# Mutating a minibinder against an Lrp/AsnC regulator

The target is a transcriptional regulator of the Lrp/AsnC family. Its binding site consists mostly of beta strands, with helices and loops alongside.

Target sequence: MLSSESIGNHHQQLNTVRLDDADLIILRELSKDARTPNNLLASRAGIAPSTCLGRVRALQDAGVIRGFHADIDPQLLGLHVSAMISVMVRPDFRHEMLNSARMLQSLPEVQDVFVLGGTPDILIHVICTSVEALRDFVARNLGAKTTFSATQTNLVFEHLSPTA

The starting minibinder, 77 residues long: SIRNLYNVKNKEEVKYYLRKAVEEGGKYALLFENITREEIEKILNDKEIKDITKEHPIKYEVYFMGDKALFKFRRLR

In silico complex, binder last:
């Protein structure tokens, strides 16, 4: 049982991670090149290498660094077709909308799931090998589900991102 | 990841949500139901939008889908 003094009337929650100048330099350098050697990273941050290793781990543990990933061109993997699919949830299944979103998020073709406020509409971003694969994805995962009343597929013609 | 989606009609609404992301953090997706590629480029080249994204740790992506577009962004901190 929680004591009243530990959770009394304290309504403030601080989700902010405190970052000093070294942390900000570390984040900036790793954002440019995640493979920056630790000795170089530490030198640029003005700290000892062992301190820098600890800082990077702390940033990961705090969730400031969510992970390290390769930025891979999907075209080179044969993933040539990108689409945004609007999914309508049947009224009878509205209370299961978050479960539907989680199920869609688990599908390998699905990159992102967006939930529209108000009505239980979901938007998903998918990447597939072809238009045929996209049609098969829709039929298999959306059209065959009793939870969804309608889908609308919009092909992505261009993707714009921050310049390096 | 699951993000909130907002329907928007103009660059003033894009500025509003960008400033909200700066002030409060979070992940945002802004859907234009009717917009041209030229209008998207004008938004991306808007001085205030460029200043916000340059001055703050905001990651953003834009997906063009014929007459629709999706702007995705989040604060990195």
């Amino acid at each position: 049982m929680l004591s009243s003094e530990s959770i009394g009337n304290h309504h403030q929650q601080l989700n902010t991670v405190r970052l000093d100048d070294a942390d900000l330099i570390i984040l900036r350098e790793l954002s440019k090149d995640a493979r920056t050697p630790n000795n170089l990273l530490a030198s640029r941050a003005g700290i000892a290498p062992s301190t820098c290793l600890g800082r990077v781990r702390a940033l990961q543990d705090a969730g400031v660094i969510r992970g390290f990933h390769a930025d891979i061109d999907p075209q080179l993997l044969g993933l040539h077709v990108s689409a945004m699919i609007s999914v309508m949830v049947r009224p009878d299944f509205r209370h299961e909308m978050l479960n539907s979103a989680r199920m869609l998020q688990s599908l390998p073709e699905v990159q992102d799931v967006f939930v529209l406020g108000g009505t239980p509409d979901i938007l998903i971003h998918v990447i597939c090998t072809s238009v045929e694969a996209l049609r098969d994805f829709v039929a298999r995962n959306l059209g065959a589900k009793t939870t969804f009343s309608a889908t609308q597929t919009n092909l992505v013609f261009e993707h714009l991102s921050p310049t390096a | 990841s699951i993000r909130n989606l907002y329907n928007v009609k103009n660059k003033e609404e894009v500025k509003y949500y960008l400033r909200k992301a700066v002030e409060e953090g979070g992940k945002y997706a802004l859907l234009f139901e009717n917009i041209t590629r030229e209008e998207i480029e004008k938004i991306l080249n808007d001085k205030e939008i460029k200043d916000i994204t340059k001055e703050h740790p905001i990651k953003y992506e834009v997906y063009f889908m014929g007459d629709k577009a999706l702007f995705k962004f989040r604060r990195l901190r």

All structures and outcomes here are predictions from computer models of the complex, not measurements. Each candidate mutates the best binder so far, called the reference, and is compared with it.

## Ala29Ser and Tyr63Ile

Problem: In the binder's second strand, Ala29 rests on target Phe114. In its third, Tyr63 meets target Met84, His125, Val156 and His159. What happens with serine and isoleucine in their places?

Solution: The pair is predicted to be harmful, and no reliable bound arrangement emerges. Lost aromatic packing or added polarity could be responsible.

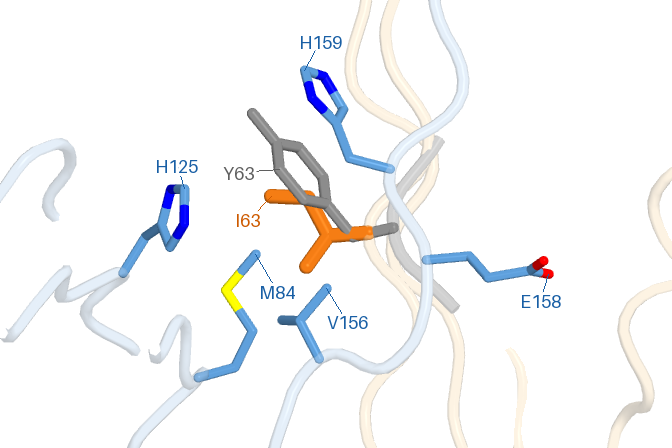
Tyr63Ile overlaid on the reference pose near target Met84, His125, Val156 and His159, with the old side chain gray, the new one orange and target residues blue. In every panel, a dashed line is a polar contact in that particular model; only those that persist from model to model count as bonds in the text.

## Lys68Leu

Problem: Lys68, in the binder's fourth strand, grazes target Gln152 and Asn154. How does leucine fare here?

Solution: It scores below the reference. Its placement is uncertain, but a greasy side chain may be a poor match for these polar neighbors.

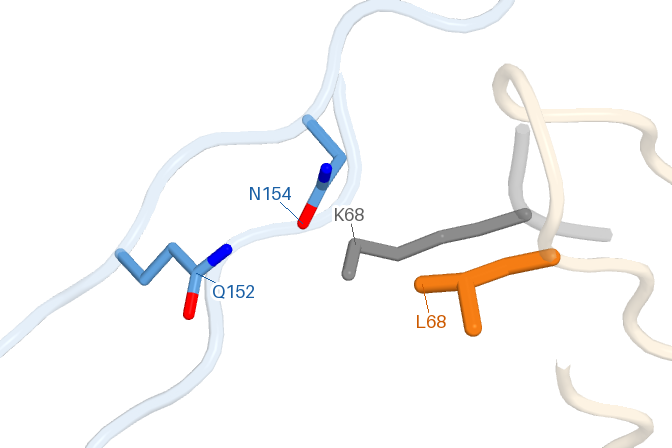
Lys68Leu beside target Gln152 and Asn154.

## Leu5Gln and Leu70Ile

Problem: The binder's first-strand Leu5 lies against target Phe114, Leu116 and Leu123, and its backbone hydrogen-bonds to Val115. Fourth-strand Leu70 touches target Met84 and Phe114. What if they become glutamine and isoleucine?

Solution: The combination is computed to be unfavorable, with no dependable pose. A polar amide plausibly suits this hydrophobic patch poorly, though isoleucine's different branching may also contribute.

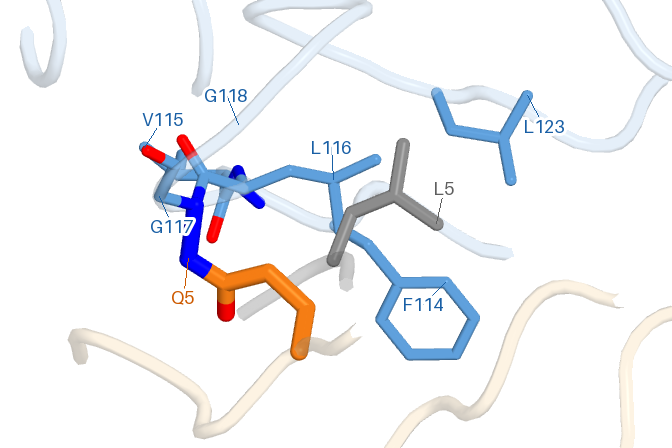
Leu5Gln with target Phe114, Val115, Leu116 and Leu123.

## Asn4Phe

Problem: Asn4, in the binder's first strand, only brushes target Val115. What does a phenylalanine ring do?

Solution: This candidate is expected to be a weaker binder. It has no trustworthy docked structure, so contacts cannot explain why.

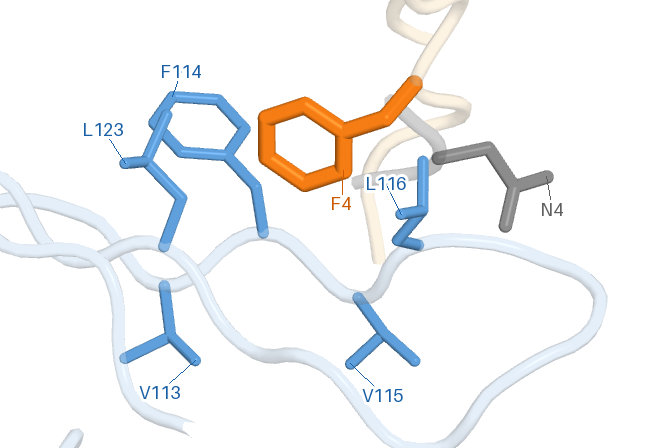
Asn4Phe superimposed on the reference pose near target Val113, Phe114 and Val115.

## Arg3Ile

Problem: The binder's Arg3 leans on target Phe114 while its backbone hydrogen-bonds to target Val113 and Val115. How does isoleucine compare in this first-strand position?

Solution: Arg3Ile is predicted to stabilize the complex and joins the reference. The contacts stay the same. Isoleucine's beta-branched shape favors strands, so it may steady the backbone pairing while giving Phe114 a nonpolar partner.

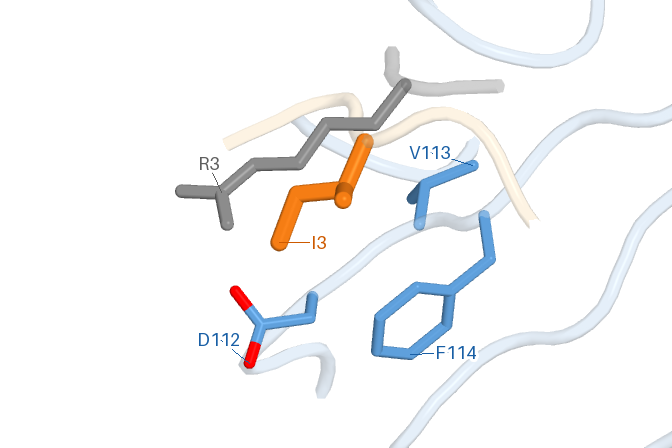
Arg3Ile alongside target Asp112, Val113 and Phe114.

## Glu61Ser

Problem: Glu61, in the binder's third strand, touches and hydrogen-bonds to target His159. What follows from shortening it to serine?

Solution: The mutation is predicted to be harmless but offers no clear gain, so the reference keeps glutamate. Serine skims target His159, Leu160 and Ser161, while binder Tyr60 gains a backbone hydrogen bond to Ser161. That bond may compensate, or the original may contribute little.

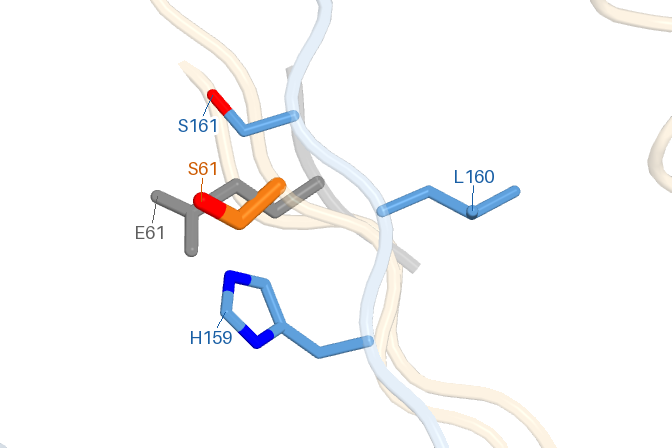
Glu61Ser near target His159, Leu160 and Ser161.

## Phe64Ser and Leu70Phe

Problem: The binder's third-strand Phe64 pairs its backbone with target Phe157 and Glu158 and rests against Glu158 and Leu160. Binder Leu70 contacts target Met84 and Phe114. What comes of removing a ring at 64 and adding one at 70?

Solution: The candidate scores below the reference. Ser64 keeps the backbone bonds but loses the packing, while Phe70 adds target Leu123 and binder Leu44 reaches target Leu160. The binder's first strand loses contacts with target Arg102 and Phe114 (from Ile2 and Leu5), along with Ile3's bond to target Val113. Either mutation might be shifting the fit.

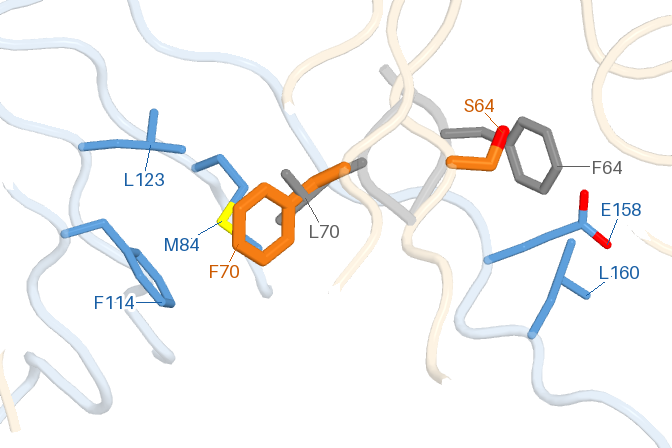
Phe64Ser and Leu70Phe among target Met84, Phe114, Leu123, Glu158 and Leu160.

## Tyr63Gln

Problem: Binder Tyr63 nestles among target Met84, His125, Val156 and His159. What is the effect of a flexible, polar glutamine?

Solution: Tyr63Gln is predicted to destabilize the complex severely, and no reliable pose remains. The likely reason is that glutamine cannot replace the ring's broad packing surface.

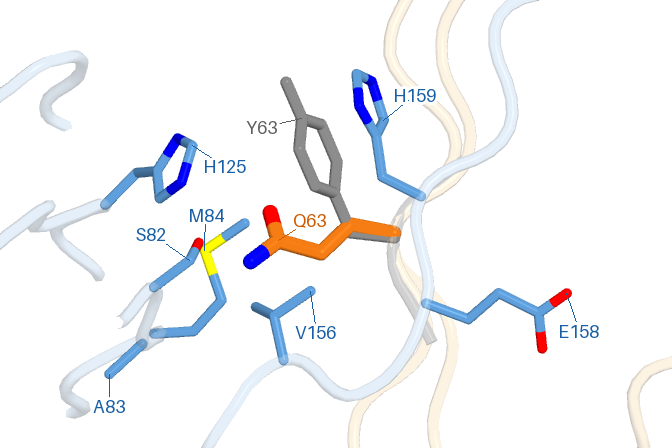
Tyr63Gln overlaid on the reference pose with target Met84, His125, Val156 and His159.

## Leu5Trp

Problem: Binder Leu5 sits on the patch formed by target Phe114, Leu116 and Leu123. How does the much larger tryptophan do?

Solution: It is computed to be unfavorable. Tryptophan retains leucine's contacts and adds packing against target Val115, but binder Ile2 and Phe64 lose touch with target Arg102 and Leu160, respectively. Accommodating the ring may cost fit elsewhere.

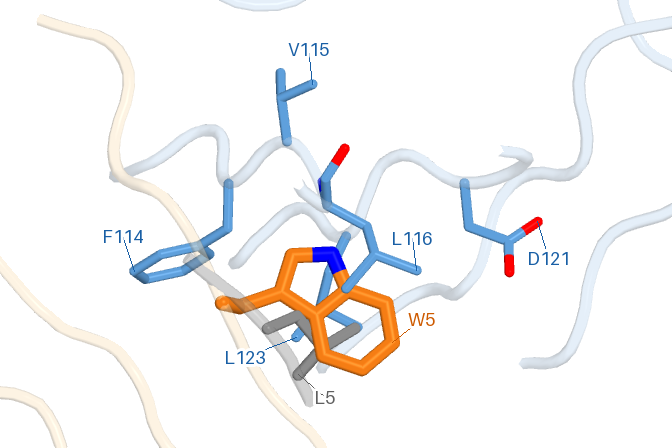
Leu5Trp against target Phe114, Val115, Leu116 and Leu123.

## Ile3Pro

Problem: Binder Ile3 touches target Phe114 and forms backbone bonds with Val113 and Val115. What does proline change?

Solution: The prediction is a weaker binder. Proline keeps the Phe114 and Val115 interactions but loses the bond to Val113, probably because it has no amide hydrogen to donate. Binder Ile2 gains contacts with target Val113 and Phe114, while binder Leu5 parts from Phe114.

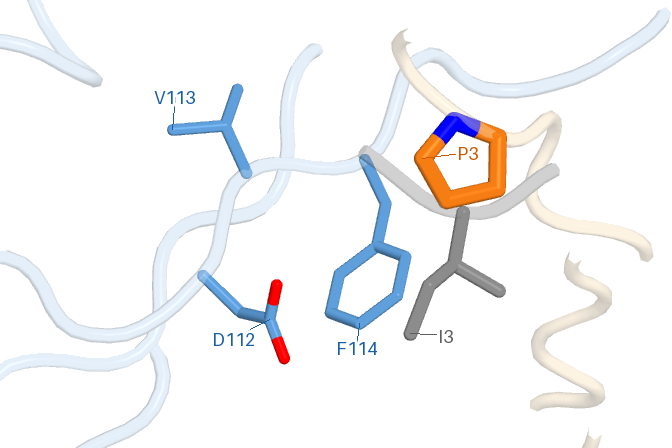
Ile3Pro next to target Asp112, Val113 and Phe114.

## Lys68Gln

Problem: Binder Lys68 makes only glancing contact with target Gln152 and Asn154. What if it becomes an uncharged glutamine?

Solution: This candidate scores about level with the reference and is not carried forward. Glutamine just brushes Asn154. Taken with the leucine result, this suggests that polarity matters more here than charge.

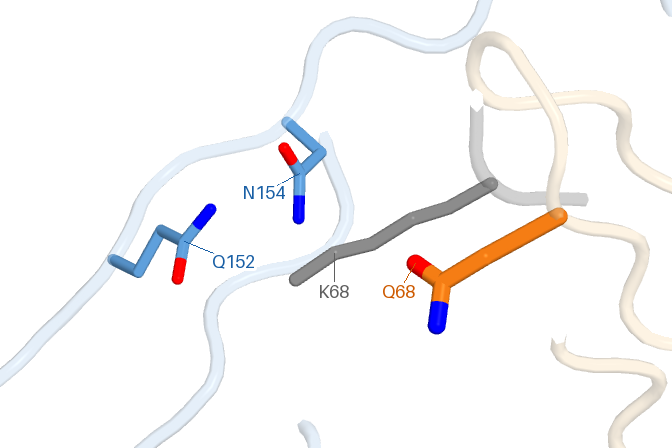
Lys68Gln beside target Gln152 and Asn154.

## Leu5Phe

Problem: The side chain of binder Leu5 meets target Phe114, Leu116 and Leu123. How does phenylalanine suit these hydrophobic neighbors?

Solution: Leu5Phe is predicted to be very harmful, leaving no convincing bound structure. Since the larger tryptophan does less damage, size alone is an unlikely explanation. The patch may prefer leucine's branched shape to a flat ring.

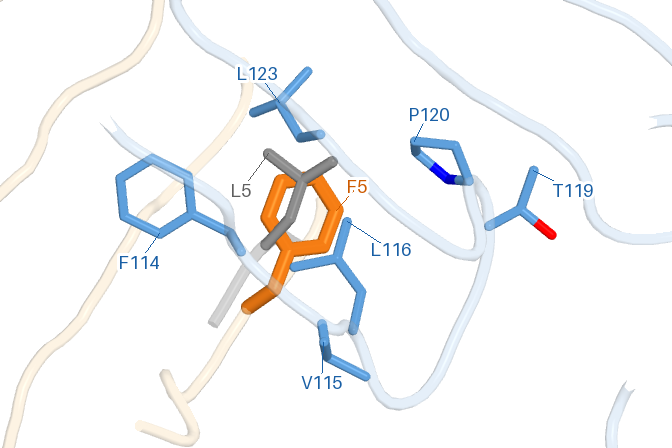
Leu5Phe with target Phe114, Val115, Leu116 and Leu123.

## Arg77Phe

Problem: Arg77, in the loop that ends the binder, has no lasting contact with the target. Does phenylalanine make a difference?

Solution: The mutation is predicted to be helpful, and this candidate becomes the reference. Phe77 settles against Leu24, Leu27 and Arg28 on a target helix. Covering the leucines and the nonpolar part of the arginine probably supplies an extra anchor.

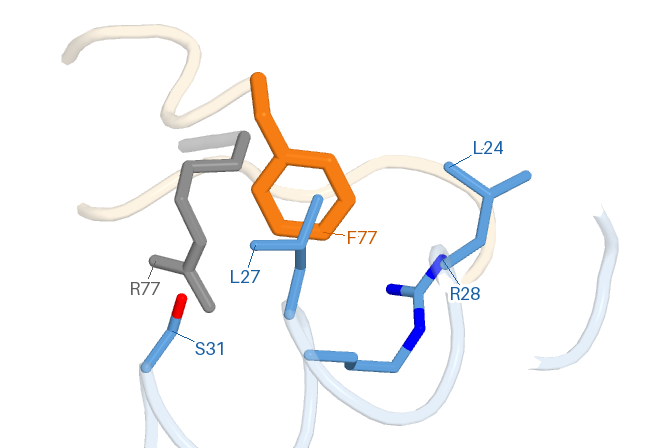
Arg77Phe near target Leu24, Leu27 and Arg28, with the previous binder overlaid on the new pose.

## Tyr63Phe and Arg75Lys

Problem: Binder Tyr63 contacts target Met84, His125, Val156 and His159, whereas Arg75, in the binder's fourth strand, has no steady target partner. What do conservative swaps to phenylalanine and lysine bring?

Solution: Together they score above the reference, and both are carried forward. Phe63 keeps the same neighbors, and Lys75 still makes no steady contact. The pocket may prefer a ring without a hydroxyl, but neither mutation is tested alone, so neither can take the credit.

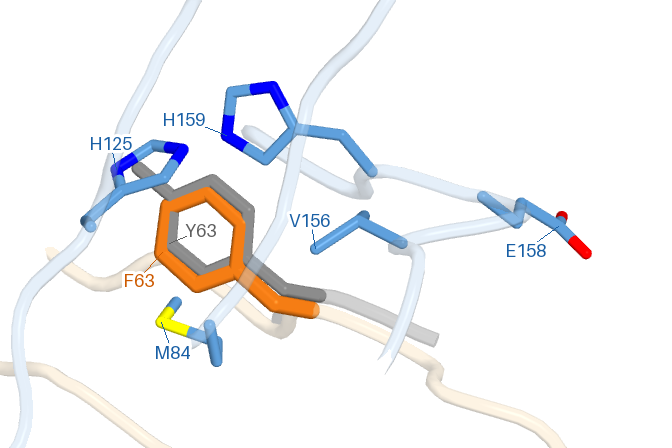
Tyr63Phe among target Met84, His125, Val156 and His159.

## Ile2Arg and Tyr60Glu

Problem: The binder's first-strand Ile2 lies against Ala101, Arg102 and Gln105 on a target helix, and its third-strand Tyr60 rests on target Pro162. What happens when both become charged?

Solution: The candidate is expected to be a far weaker binder. Arg2 only grazes target Leu98, and Glu60 scarcely reaches target Leu160, Ser161 and Pro162. Binder Glu61 and Leu70 pick up target Ser161 and Leu123, respectively, but binder Ser1 and Ile3 lose their backbone bonds to the target. Lost packing and frayed strand pairing probably outweigh the gains.

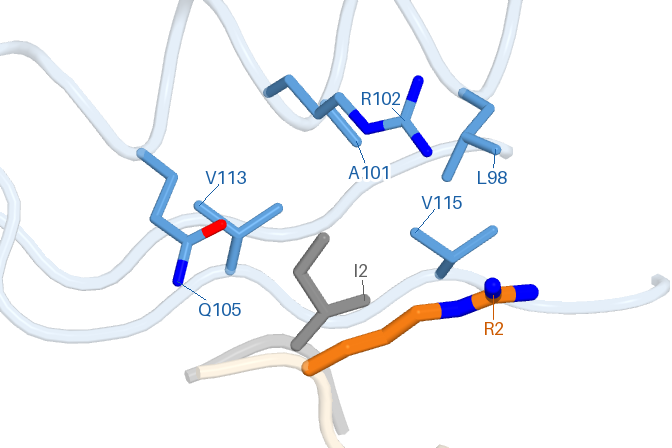
Ile2Arg with target Leu98, Ala101, Arg102 and Gln105.

## Tyr60His and Gly66Met

Problem: Binder Tyr60 leans on target Pro162, and Gly66, in a binder loop, lightly touches target Phe157. How do histidine and methionine fare?

Solution: The pair is computed to be strongly unfavorable, with no credible pose to inspect. Histidine may pack less well on proline, or the loop may need glycine's flexibility.

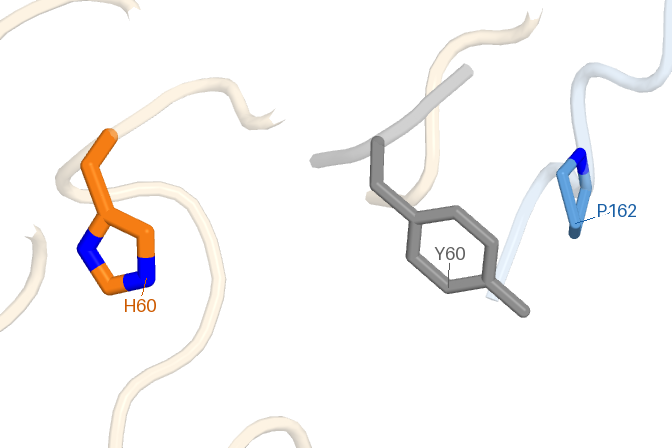
Tyr60His superimposed on the reference pose beside target Pro162.

## Phe64Lys and Lys72Tyr

Problem: Binder Phe64 rests on target Glu158 and shares backbone bonds with Phe157 and Glu158. Lys72, in the binder's fourth strand, forms a salt bridge with target Asp112 and touches Phe114. What if they become lysine and tyrosine?

Solution: This candidate scores far below the reference. Lys64 keeps the backbone bonds and Tyr72 still meets Phe114, but position 64's packing and the salt bridge disappear. Binder Ser1 also loses its bond to target Val113, and binder Met65 leaves target Leu155. Any of these losses could contribute.

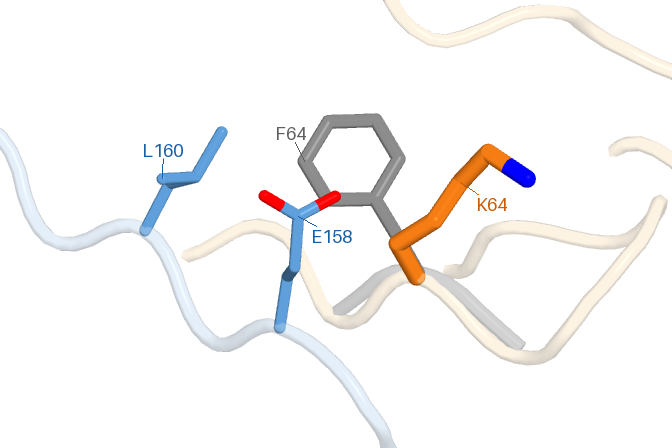
Phe64Lys near target Glu158 and Leu160.

## Ile3Ala

Problem: Binder Ile3 lies on target Phe114, its backbone paired with Val113 and Val115. What does trimming it to alanine do?

Solution: Ile3Ala is predicted to destabilize the complex. Those contacts persist, and binder Leu70 gains target Leu123, so contacts alone do not explain the result. Alanine probably buries less surface and supports a strand less well.

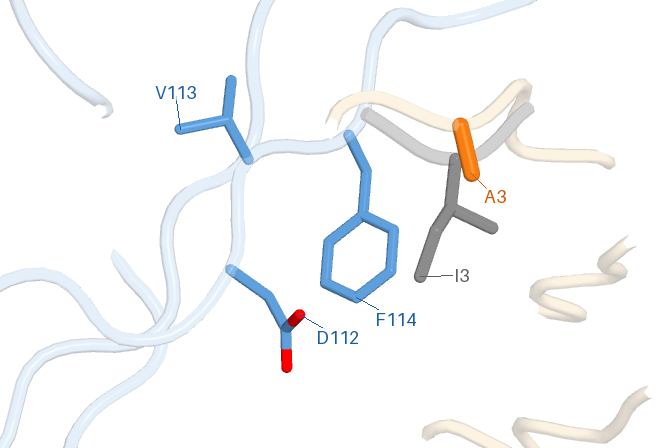
Ile3Ala alongside target Asp112, Val113 and Phe114.

## The resulting design: Arg3Ile, Tyr63Phe, Arg75Lys and Arg77Phe

The best design carries these four mutations and scores far above the start, with a confidently modeled interface.

Its sequence: SIINLYNVKNKEEVKYYLRKAVEEGGKYALLFENITREEIEKILNDKEIKDITKEHPIKYEVFFMGDKALFKFRKLF

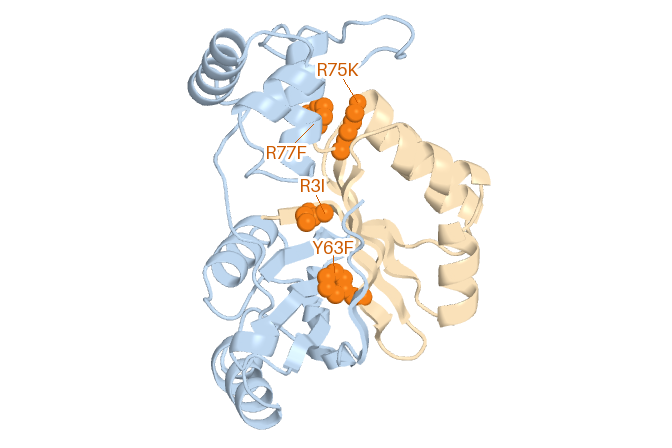
The whole final complex, with the target pale blue, the binder pale orange and side chains that differ from the start as orange spheres.

## What this target wants

The predictions favor a binder whose first strand pairs with target Val113 and Val115, and whose third pairs with target Phe157, Glu158 and Leu160. Well-fitted hydrophobic side chains accompany that pairing: isoleucine at binder position 3 and leucine at 5 near target Phe114, and an aromatic ring at 63 among target Met84, His125, Val156 and His159. Phenylalanine at 77 extends the interface to target Leu24, Leu27 and Arg28.

Paired mutations suggest, less directly, keeping binder Ile2, Tyr60, Phe64 and Leu70, plus the salt bridge from Lys72 to target Asp112. Binder position 61 tolerates serine, and 68 tolerates glutamine.

The predictions disfavor proline or alanine at 3, phenylalanine at 4, aromatic rings at 5, loss of the ring at 63, and leucine at 68. Added hydrophobic bulk appears useful only where it fits the surface and leaves the strand pairing intact.